Q: The target is a glutaredoxin from Thermodesulfobacteriota: MALEIRIYTLSTCSHCKAAKEFLNECGASYDCIELDLLAGEERVDRLNEVIRYNPSISFPTILVGDEVIVGFQEQRLREVLEL

The starting binder is a nanobody: QVQLVESGGGLVQAGGSLRLSCAASGNIPDLNLVGWYRQTPGSQRELVATIRNYKGRFAGNTNYVDSVKGRFTISGDNAKNTVYLQMSSLKPEDTAVYYCNLHDLTELEEETIQYWGQGTQVTVSS

A model of the two together, with the target as the first chain:
């Protein structure tokens, strides 16, 4: 069964782009939420989701199943994705 | 620049109640997320509860860590720029320094801009 992957990003963030490129190269399916493209209450509500997993609210924040990966940590992602 | 000032901490017996206040002043951003955190010696600060703020209106959209659900309530007073943490059914394990935090969500950066209060001690005796 494939792991559920969600990534919280900013459109201007180079580490976020690198993380998405890595996931794409791995053939992973993931849900991407690009926070700076959201406005108003929706932006705040989504960041209220992020803070539960990453209290610093930094980007990218990557959820893989039950694991939380803060920033683009390629080796950690390989381990969690069993690559 | 935002300043946060906590108040309302103190000594209380198990089963008791306290209300913490966090008064915000300065250039408060239109989009922000206010939270209460707590810390015991030797541990990292842990999130307790959050409430969102949009243009001076605290919404009822709140988060709680599982250990405080049903016992703690976070709320806000728009007119006073003040967030409260109502703590009920207090347990000795709730003993900690409680900090107020504000994340500025108006202009997002790779690490959000944060402001912290100085903390207020809550001690729950058995």
């Amino acid at each position: 069964m494939a792991l559920e992957i969600r990534i919280y990003t900013l459109s201007t963030c180079s580490h976020c782009k690198a993380a998405k490129e890595f996931l794409n190269e791995c053939g992973a399916s993931y849900d991407c939420i690009e926070l700076d493209l959201l406005a108003g209450e929706e932006r705040v509500d989504r960041l209220n989701e992020v803070i539960r997993y990453n209290p610093s609210i930094s980007f990218p924040t990557i959820l893989v199943g039950d694991e939380v990966i803060v920033g683009f940590q390629e080796q950690r992602l390989r381990e969690v994705l069993e690559l | 620049q935002v300043q946060l000032v906590e108040s309302g901490g103190g000594l209380v017996q198990a089963g008791g109640s306290l209300r913490l206040s966090c008064a915000a002043s300065g250039n408060i951003p239109d989009l922000n997320l206010v939270g209460w955190y707590r810390q015991t010696p030797g541990s990292q600060r842990e999130l307790v509860a959050t409430i969102r703020n949009y243009k001076g209106r605290f919404a009822g959209n709140t988060n709680y860590v599982d250990s405080v659900k049903g016992r703690f309530t976070i709320s806000g007073d728009n007119a006073k720029n003040t967030v409260y943490l109502q703590m009920s059914s207090l347990k000795p394990e709730d003993t900690a320094v409680y900090y107020c935090n504000l994340h500025d969500l108006t202009e997002l950066e790779e690490e959000t801009i944060q402001y912290w209060g100085q903390g207020t001690q809550v001690t729950v005796s058995s």

Where do they meet?

A: The nanobody, numbered sequentially, covers a target helix bearing Glu41, Arg43, Val44, Leu47, Asn48 and Ile51. Its CDR3 also reaches the target's loops around Cys13 and Pro55 to Ile57. All structures and binding outcomes here are computed, not measured.

Q: Is the binder's Leu108Trp mutant better than the starting baseline, worse or the same?

A: Predicted to be worse. Leu108 in CDR3 nestles among the target's Leu10, Leu35, Asp36, Arg43 and Leu47. Tryptophan yields no reliable complex, probably because it is too bulky.

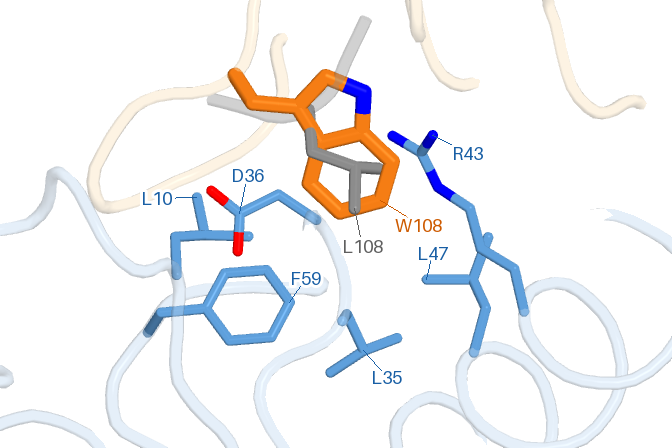
Leu108Trp near target Leu10, Leu35 and Arg43, with the old side chain gray, the new one orange and target residues blue. Only one of the repeated predictions is pictured each time, with dashes for its possible hydrogen bonds; the text follows the consensus of the predictions, so the two can differ.

Q: Does Arg52Leu/Tyr54Phe make the binder less effective?

A: No, more effective in the prediction, so it becomes the baseline. In CDR2, position 52 trades salt bridges with target Glu41 and Asp45 for packing against Ile51. The ring at 54 keeps target Gly40 and shifts from Glu41 to Val44. Nonpolar contact may suit this helix face, though neither mutation is tested alone.

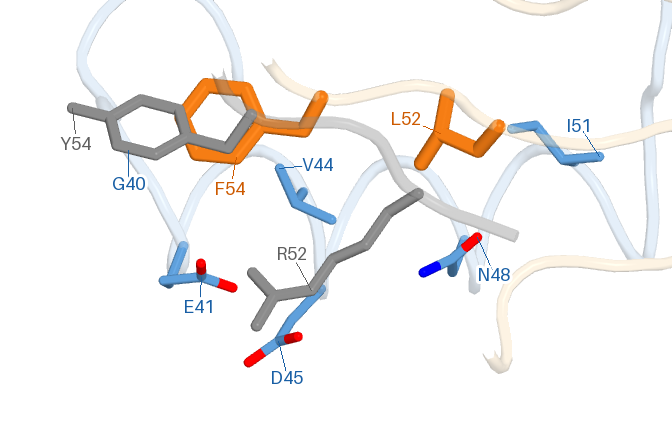
Arg52Leu/Tyr54Phe beside target Glu41, Val44, Asp45 and Ile51.

Q: What is the net effect of Leu52Lys/Arg57Pro/Leu105Ile?

A: A predicted loss. Lys52 restores the salt bridges to target Glu41 and Asp45 but leaves Ile51. Pro57 in CDR2 forfeits arginine's bridge to Glu41, and Ile105 in CDR3 still touches target Leu47 but loses Ile57. Any of these could contribute.

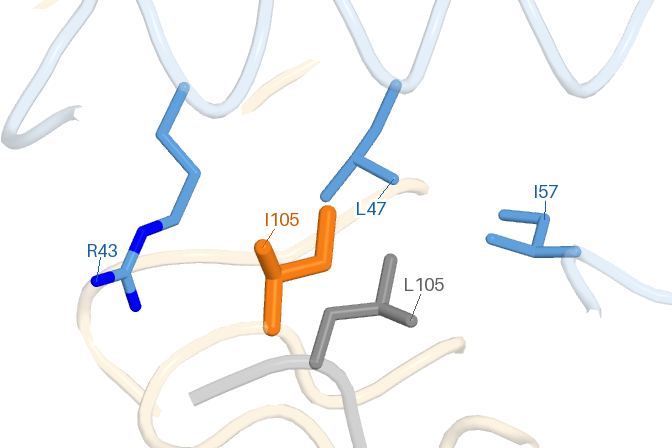
Leu105Ile with target Arg43, Leu47 and Ile57.

Q: Would you keep Leu33Phe/Leu105Thr or drop it?

A: Drop it; modelled binding suffers badly, with no dependable pose. Leu33 in CDR1 lies against target Ile51 and Ile57, and Leu105 against Leu47 and Ile57. A ring may crowd this hydrophobic patch, while threonine may underfill it.

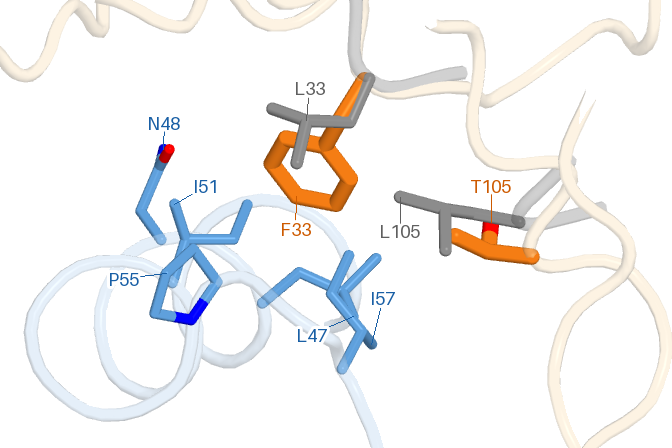
Leu33Phe/Leu105Thr laid onto the earlier pose, near target Leu47, Ile51 and Ile57.

Q: Can Leu52Val/Glu110Gln be regarded as beneficial?

A: No, it is predicted to be highly detrimental. Leu52 touches target Ile51, and Glu110 in CDR3 touches Cys13. Shortening one and neutralizing the other leaves no credible complex, so the cause is unclear.

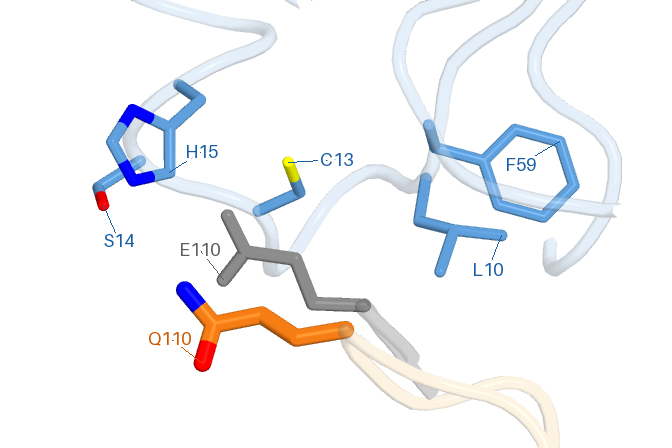
Glu110Gln near target Cys13, Ser14 and His15.

Q: How does Leu52Tyr compare with the baseline?

A: Far worse in the prediction, which finds no convincing pose. Where leucine fits against target Ile51, a large, rigid ring probably lacks room.

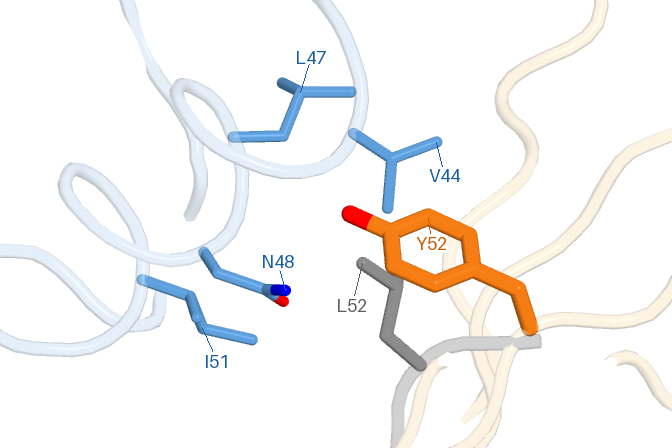
Leu52Tyr beside target Val44, Leu47, Asn48 and Ile51.

Q: Does Phe54Asn weaken the binder?

A: No; it is computed to be about equally effective, and the baseline stands. Phenylalanine rests on target Gly40 and Val44, whereas asparagine only grazes Glu41 and Val44. The binder's Leu31 and Leu52 also lose packing, so the contacts don't explain the tie.

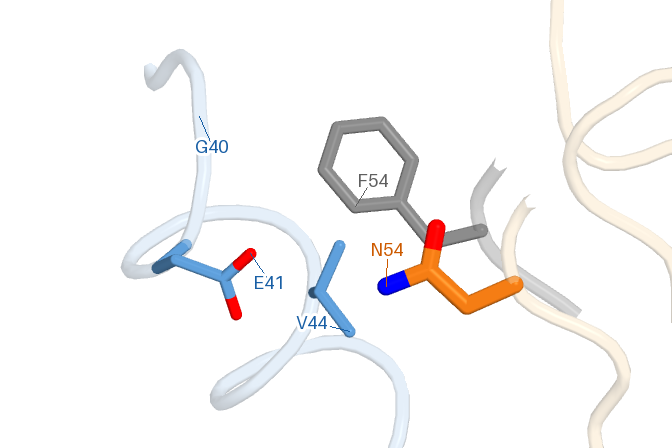
Phe54Asn with target Gly40, Glu41 and Val44.

Q: What does Phe54Leu do to binding overall?

A: It brings a predicted loss. Leucine leaves target Gly40 and just brushes Val44. The binder's Leu31 and the backbone of Leu105 both lose hold of target Arg43, which may be the greater cost.

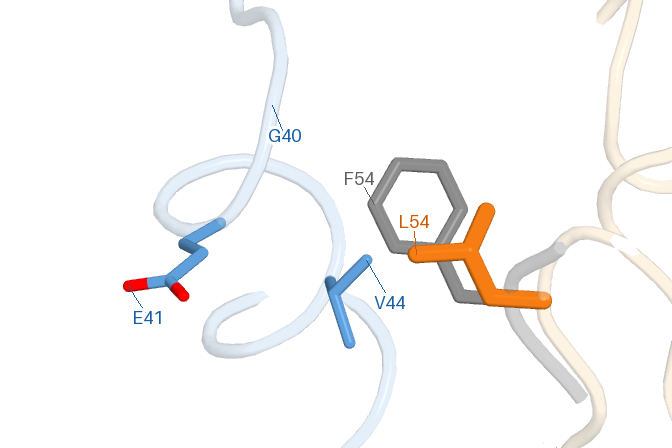
Phe54Leu with target Gly40, Glu41 and Val44.

Q: Keep or drop Leu31Ser/Leu52Phe/Leu105Tyr?

A: Drop it; predicted binding falls sharply, and the pose becomes uncertain. Serine removes the side chain with which CDR1 covers target Arg43 and Leu47. The two rings replace leucines facing target Ile51, Leu47 and Ile57, possibly overfilling those spaces.

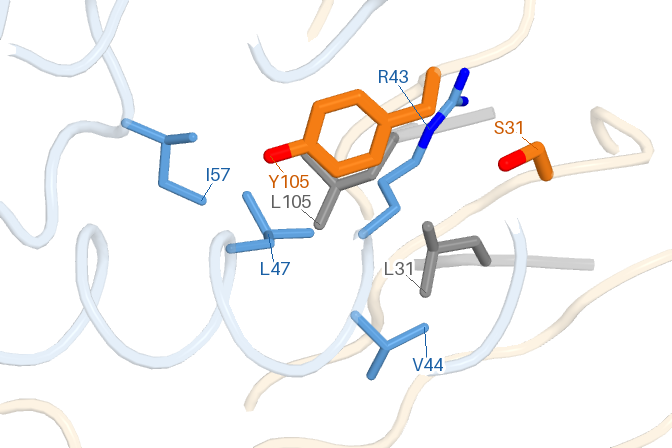
Leu31Ser and Leu105Tyr near target Arg43, Leu47 and Ile57.

Q: Is Phe54Thr beneficial?

A: No, it is predicted to be detrimental. Threonine keeps target Val44 but loses Gly40, and the binder's Arg57 loses its salt bridge to Glu41. Since asparagine is tolerated, such knock-on changes may matter more than the missing ring.

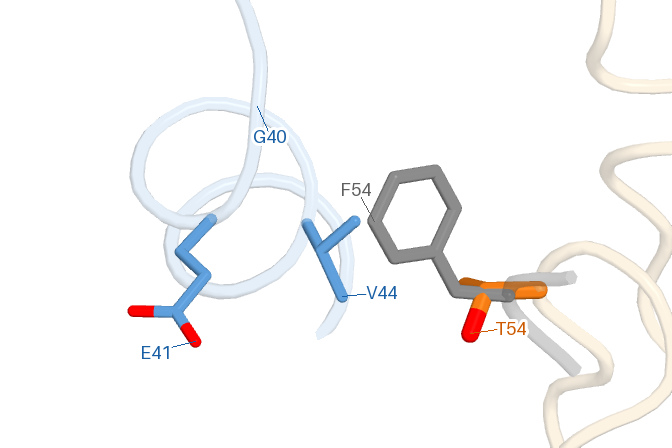
Phe54Thr with target Gly40, Glu41 and Val44.

Q: Is Leu31Phe/Leu52Arg better, worse or the same?

A: Much worse as modelled, with no trustworthy complex. Phenylalanine may crowd target Arg43 and Leu47, while arginine replaces the leucine touching Ile51. The starting binder docks with Arg52, which casts suspicion on Phe31 without proving it responsible.

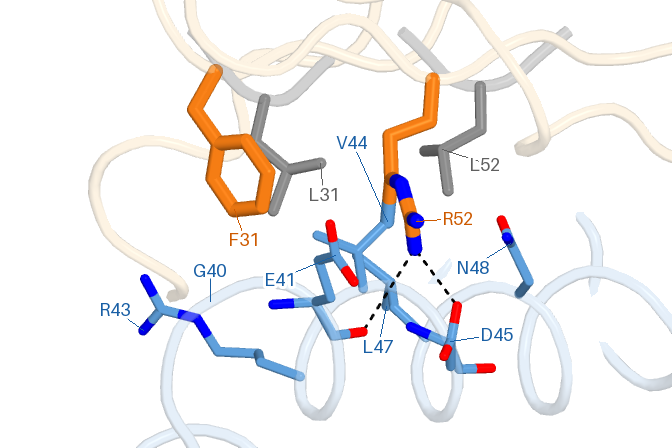
Leu31Phe/Leu52Arg near target Glu41, Arg43, Asp45 and Leu47.

Q: Does Arg57His render the binder less effective?

A: Yes, according to the prediction. Histidine, shorter and mostly neutral, loses the salt bridge to target Glu41 and finds no lasting replacement. Contacts with target Gly40 and Arg43 also go, suggesting that the bridge steadies its surroundings.

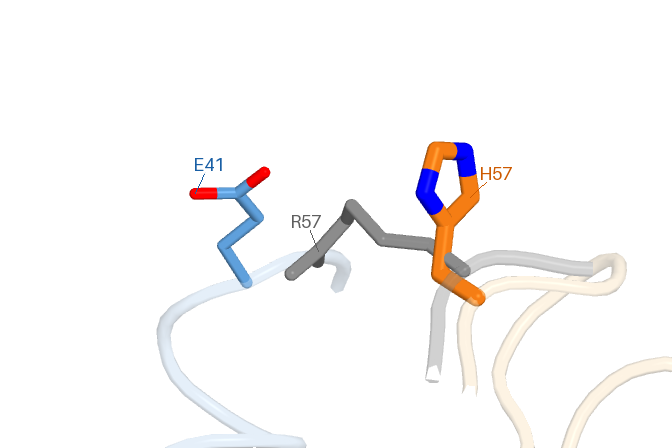
Arg57His with target Glu41.

Q: What is the net effect of Thr50Trp/Leu108Phe/Glu110Gly?

A: A large predicted loss, without a reliable pose. Tryptophan adds bulk where Thr50 in CDR2 skims target Ile51. Phenylalanine may overfill the space by target Leu10, Leu35 and Arg43, and glycine removes the side chain touching Cys13. Their effects cannot be separated.

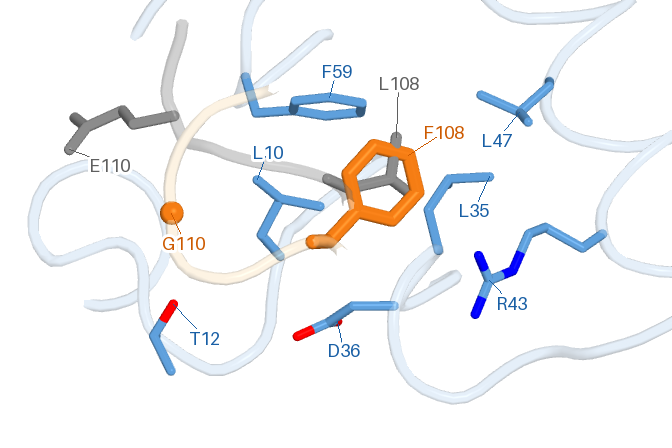
Leu108Phe and Glu110Gly near target Leu10, Thr12, Leu35 and Arg43.

Q: Would you keep Leu33Gly/Leu52Phe/Leu108His?

A: No; predicted binding suffers greatly, and no clear pose emerges. Three leucines go at once, facing target Ile51, Ile57 and the Leu10/Leu35 patch. Glycine probably leaves a gap, and the rings may fit poorly.

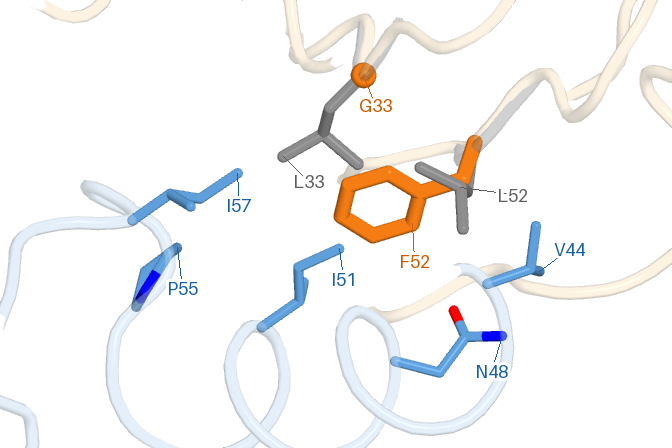
Leu33Gly and Leu52Phe laid onto the earlier pose, near target Ile51 and Ile57.

Q: Does Leu105Asp/Glu110Thr benefit engagement?

A: No, it is computed to be very harmful, giving no credible complex. Aspartate brings a charge to the target's Leu47 and Ile57, where burial would be costly. Threonine also shortens the side chain that touches target Cys13.

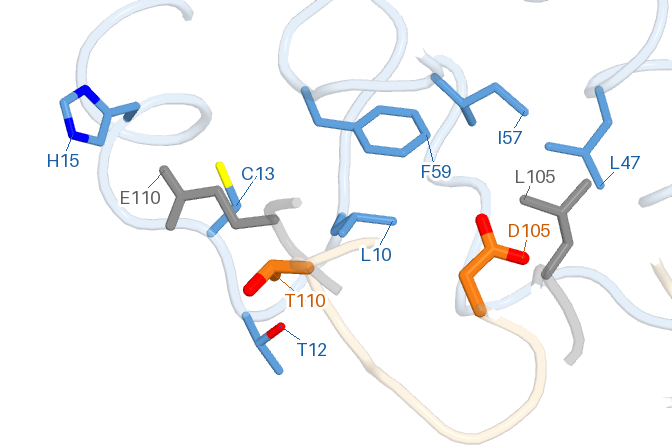
Leu105Asp/Glu110Thr laid onto the earlier pose, near target Cys13, Leu47 and Ile57.

Q: Is His103Lys better, worse or the same?

A: Predicted to be better, making it the new baseline. Histidine in CDR3 touches target Ser56 and Ile57, while lysine touches only Ser56. A flexible side chain may fit this loop more easily, but the contacts don't account for the gain.

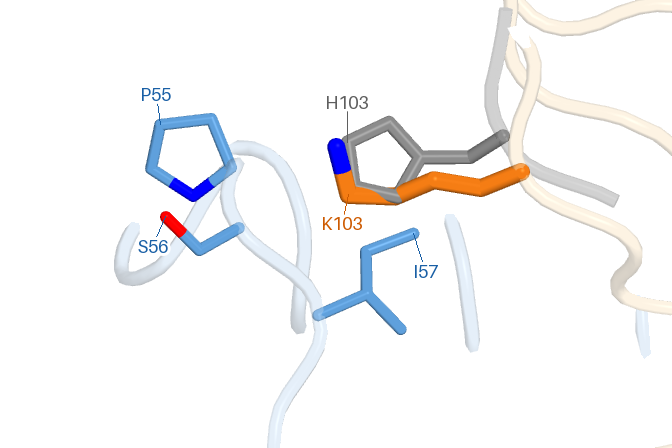
His103Lys beside target Pro55, Ser56 and Ile57.

Q: Does Phe54Tyr/Thr106Glu/Thr112Asp make the binder less effective?

A: No, predicted binding improves, and all three carry forward. Position 54 keeps target Val44 but leaves Gly40 and Glu41. In CDR3, Glu106 preserves the backbone hydrogen bond to target Arg43, while Asp112 gives up threonine's bond to the Ile57 backbone. The binder's Thr50 gains packing and a hydrogen bond at target Pro55. That resettling may help, but no single mutation can be credited.

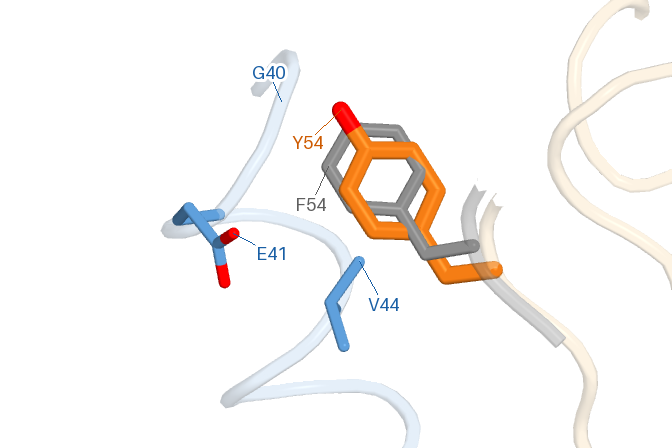
Phe54Tyr with target Gly40, Glu41 and Val44.

Q: What is the net effect of Leu52Val/Tyr54Ile?

A: A large predicted loss. Leu52 in this baseline lies against target Leu47 and Asn48, whereas valine touches Ile51 instead. Ile54 retains target Val44, but the binder's Leu31 loses Arg43 and Leu47, and Leu33 loses Ser56. The smaller, branched side chains may disturb how CDR1 sits.

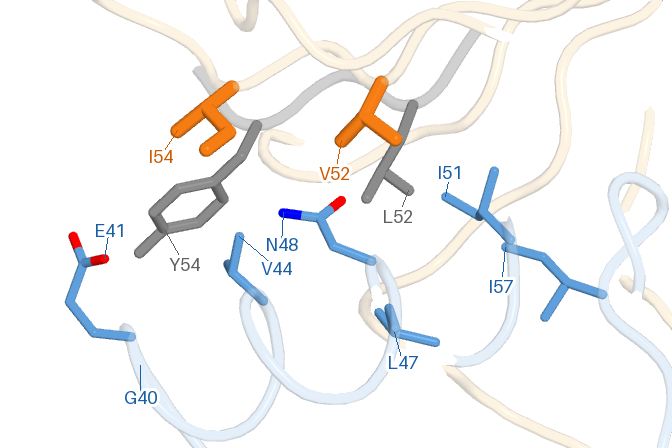
Leu52Val/Tyr54Ile near target Val44, Leu47, Asn48 and Ile51.

Q: Which design comes out best?

A: The one carrying Arg52Leu/His103Lys/Thr106Glu/Thr112Asp, with position 54 back to tyrosine. It has a confidently modelled interface and is predicted to bind far better than the start: QVQLVESGGGLVQAGGSLRLSCAASGNIPDLNLVGWYRQTPGSQRELVATILNYKGRFAGNTNYVDSVKGRFTISGDNAKNTVYLQMSSLKPEDTAVYYCNLKDLEELEEEDIQYWGQGTQVTVSS

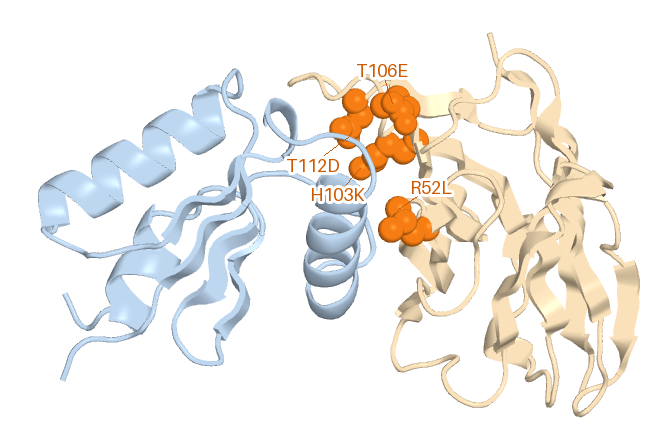
The final complex, with the target pale blue, the binder pale orange and side chains that differ from the start as orange spheres.

Q: What does this target want from a binder?

A: The predictions favor leucines at binder positions 31, 33, 52, 105 and 108, covering the target's Val44, Leu47, Ile57, Leu10 and Leu35. Around them, they favor Arg57 paired with target Glu41, Lys103 against the Ser56 loop, and backbone hydrogen bonds from 105 and 106 to target Arg43. Glu110 stays beside target Cys13 and Ser14, though it is never changed alone. Position 54 does well with tyrosine or phenylalanine and tolerates asparagine, but fares worse with leucine or threonine.

They disfavor large rings at 52 and 108 and the loss of Arg57. Mutants that shrink, enlarge or charge the core leucines also fare poorly, although most of that evidence comes from combined mutations.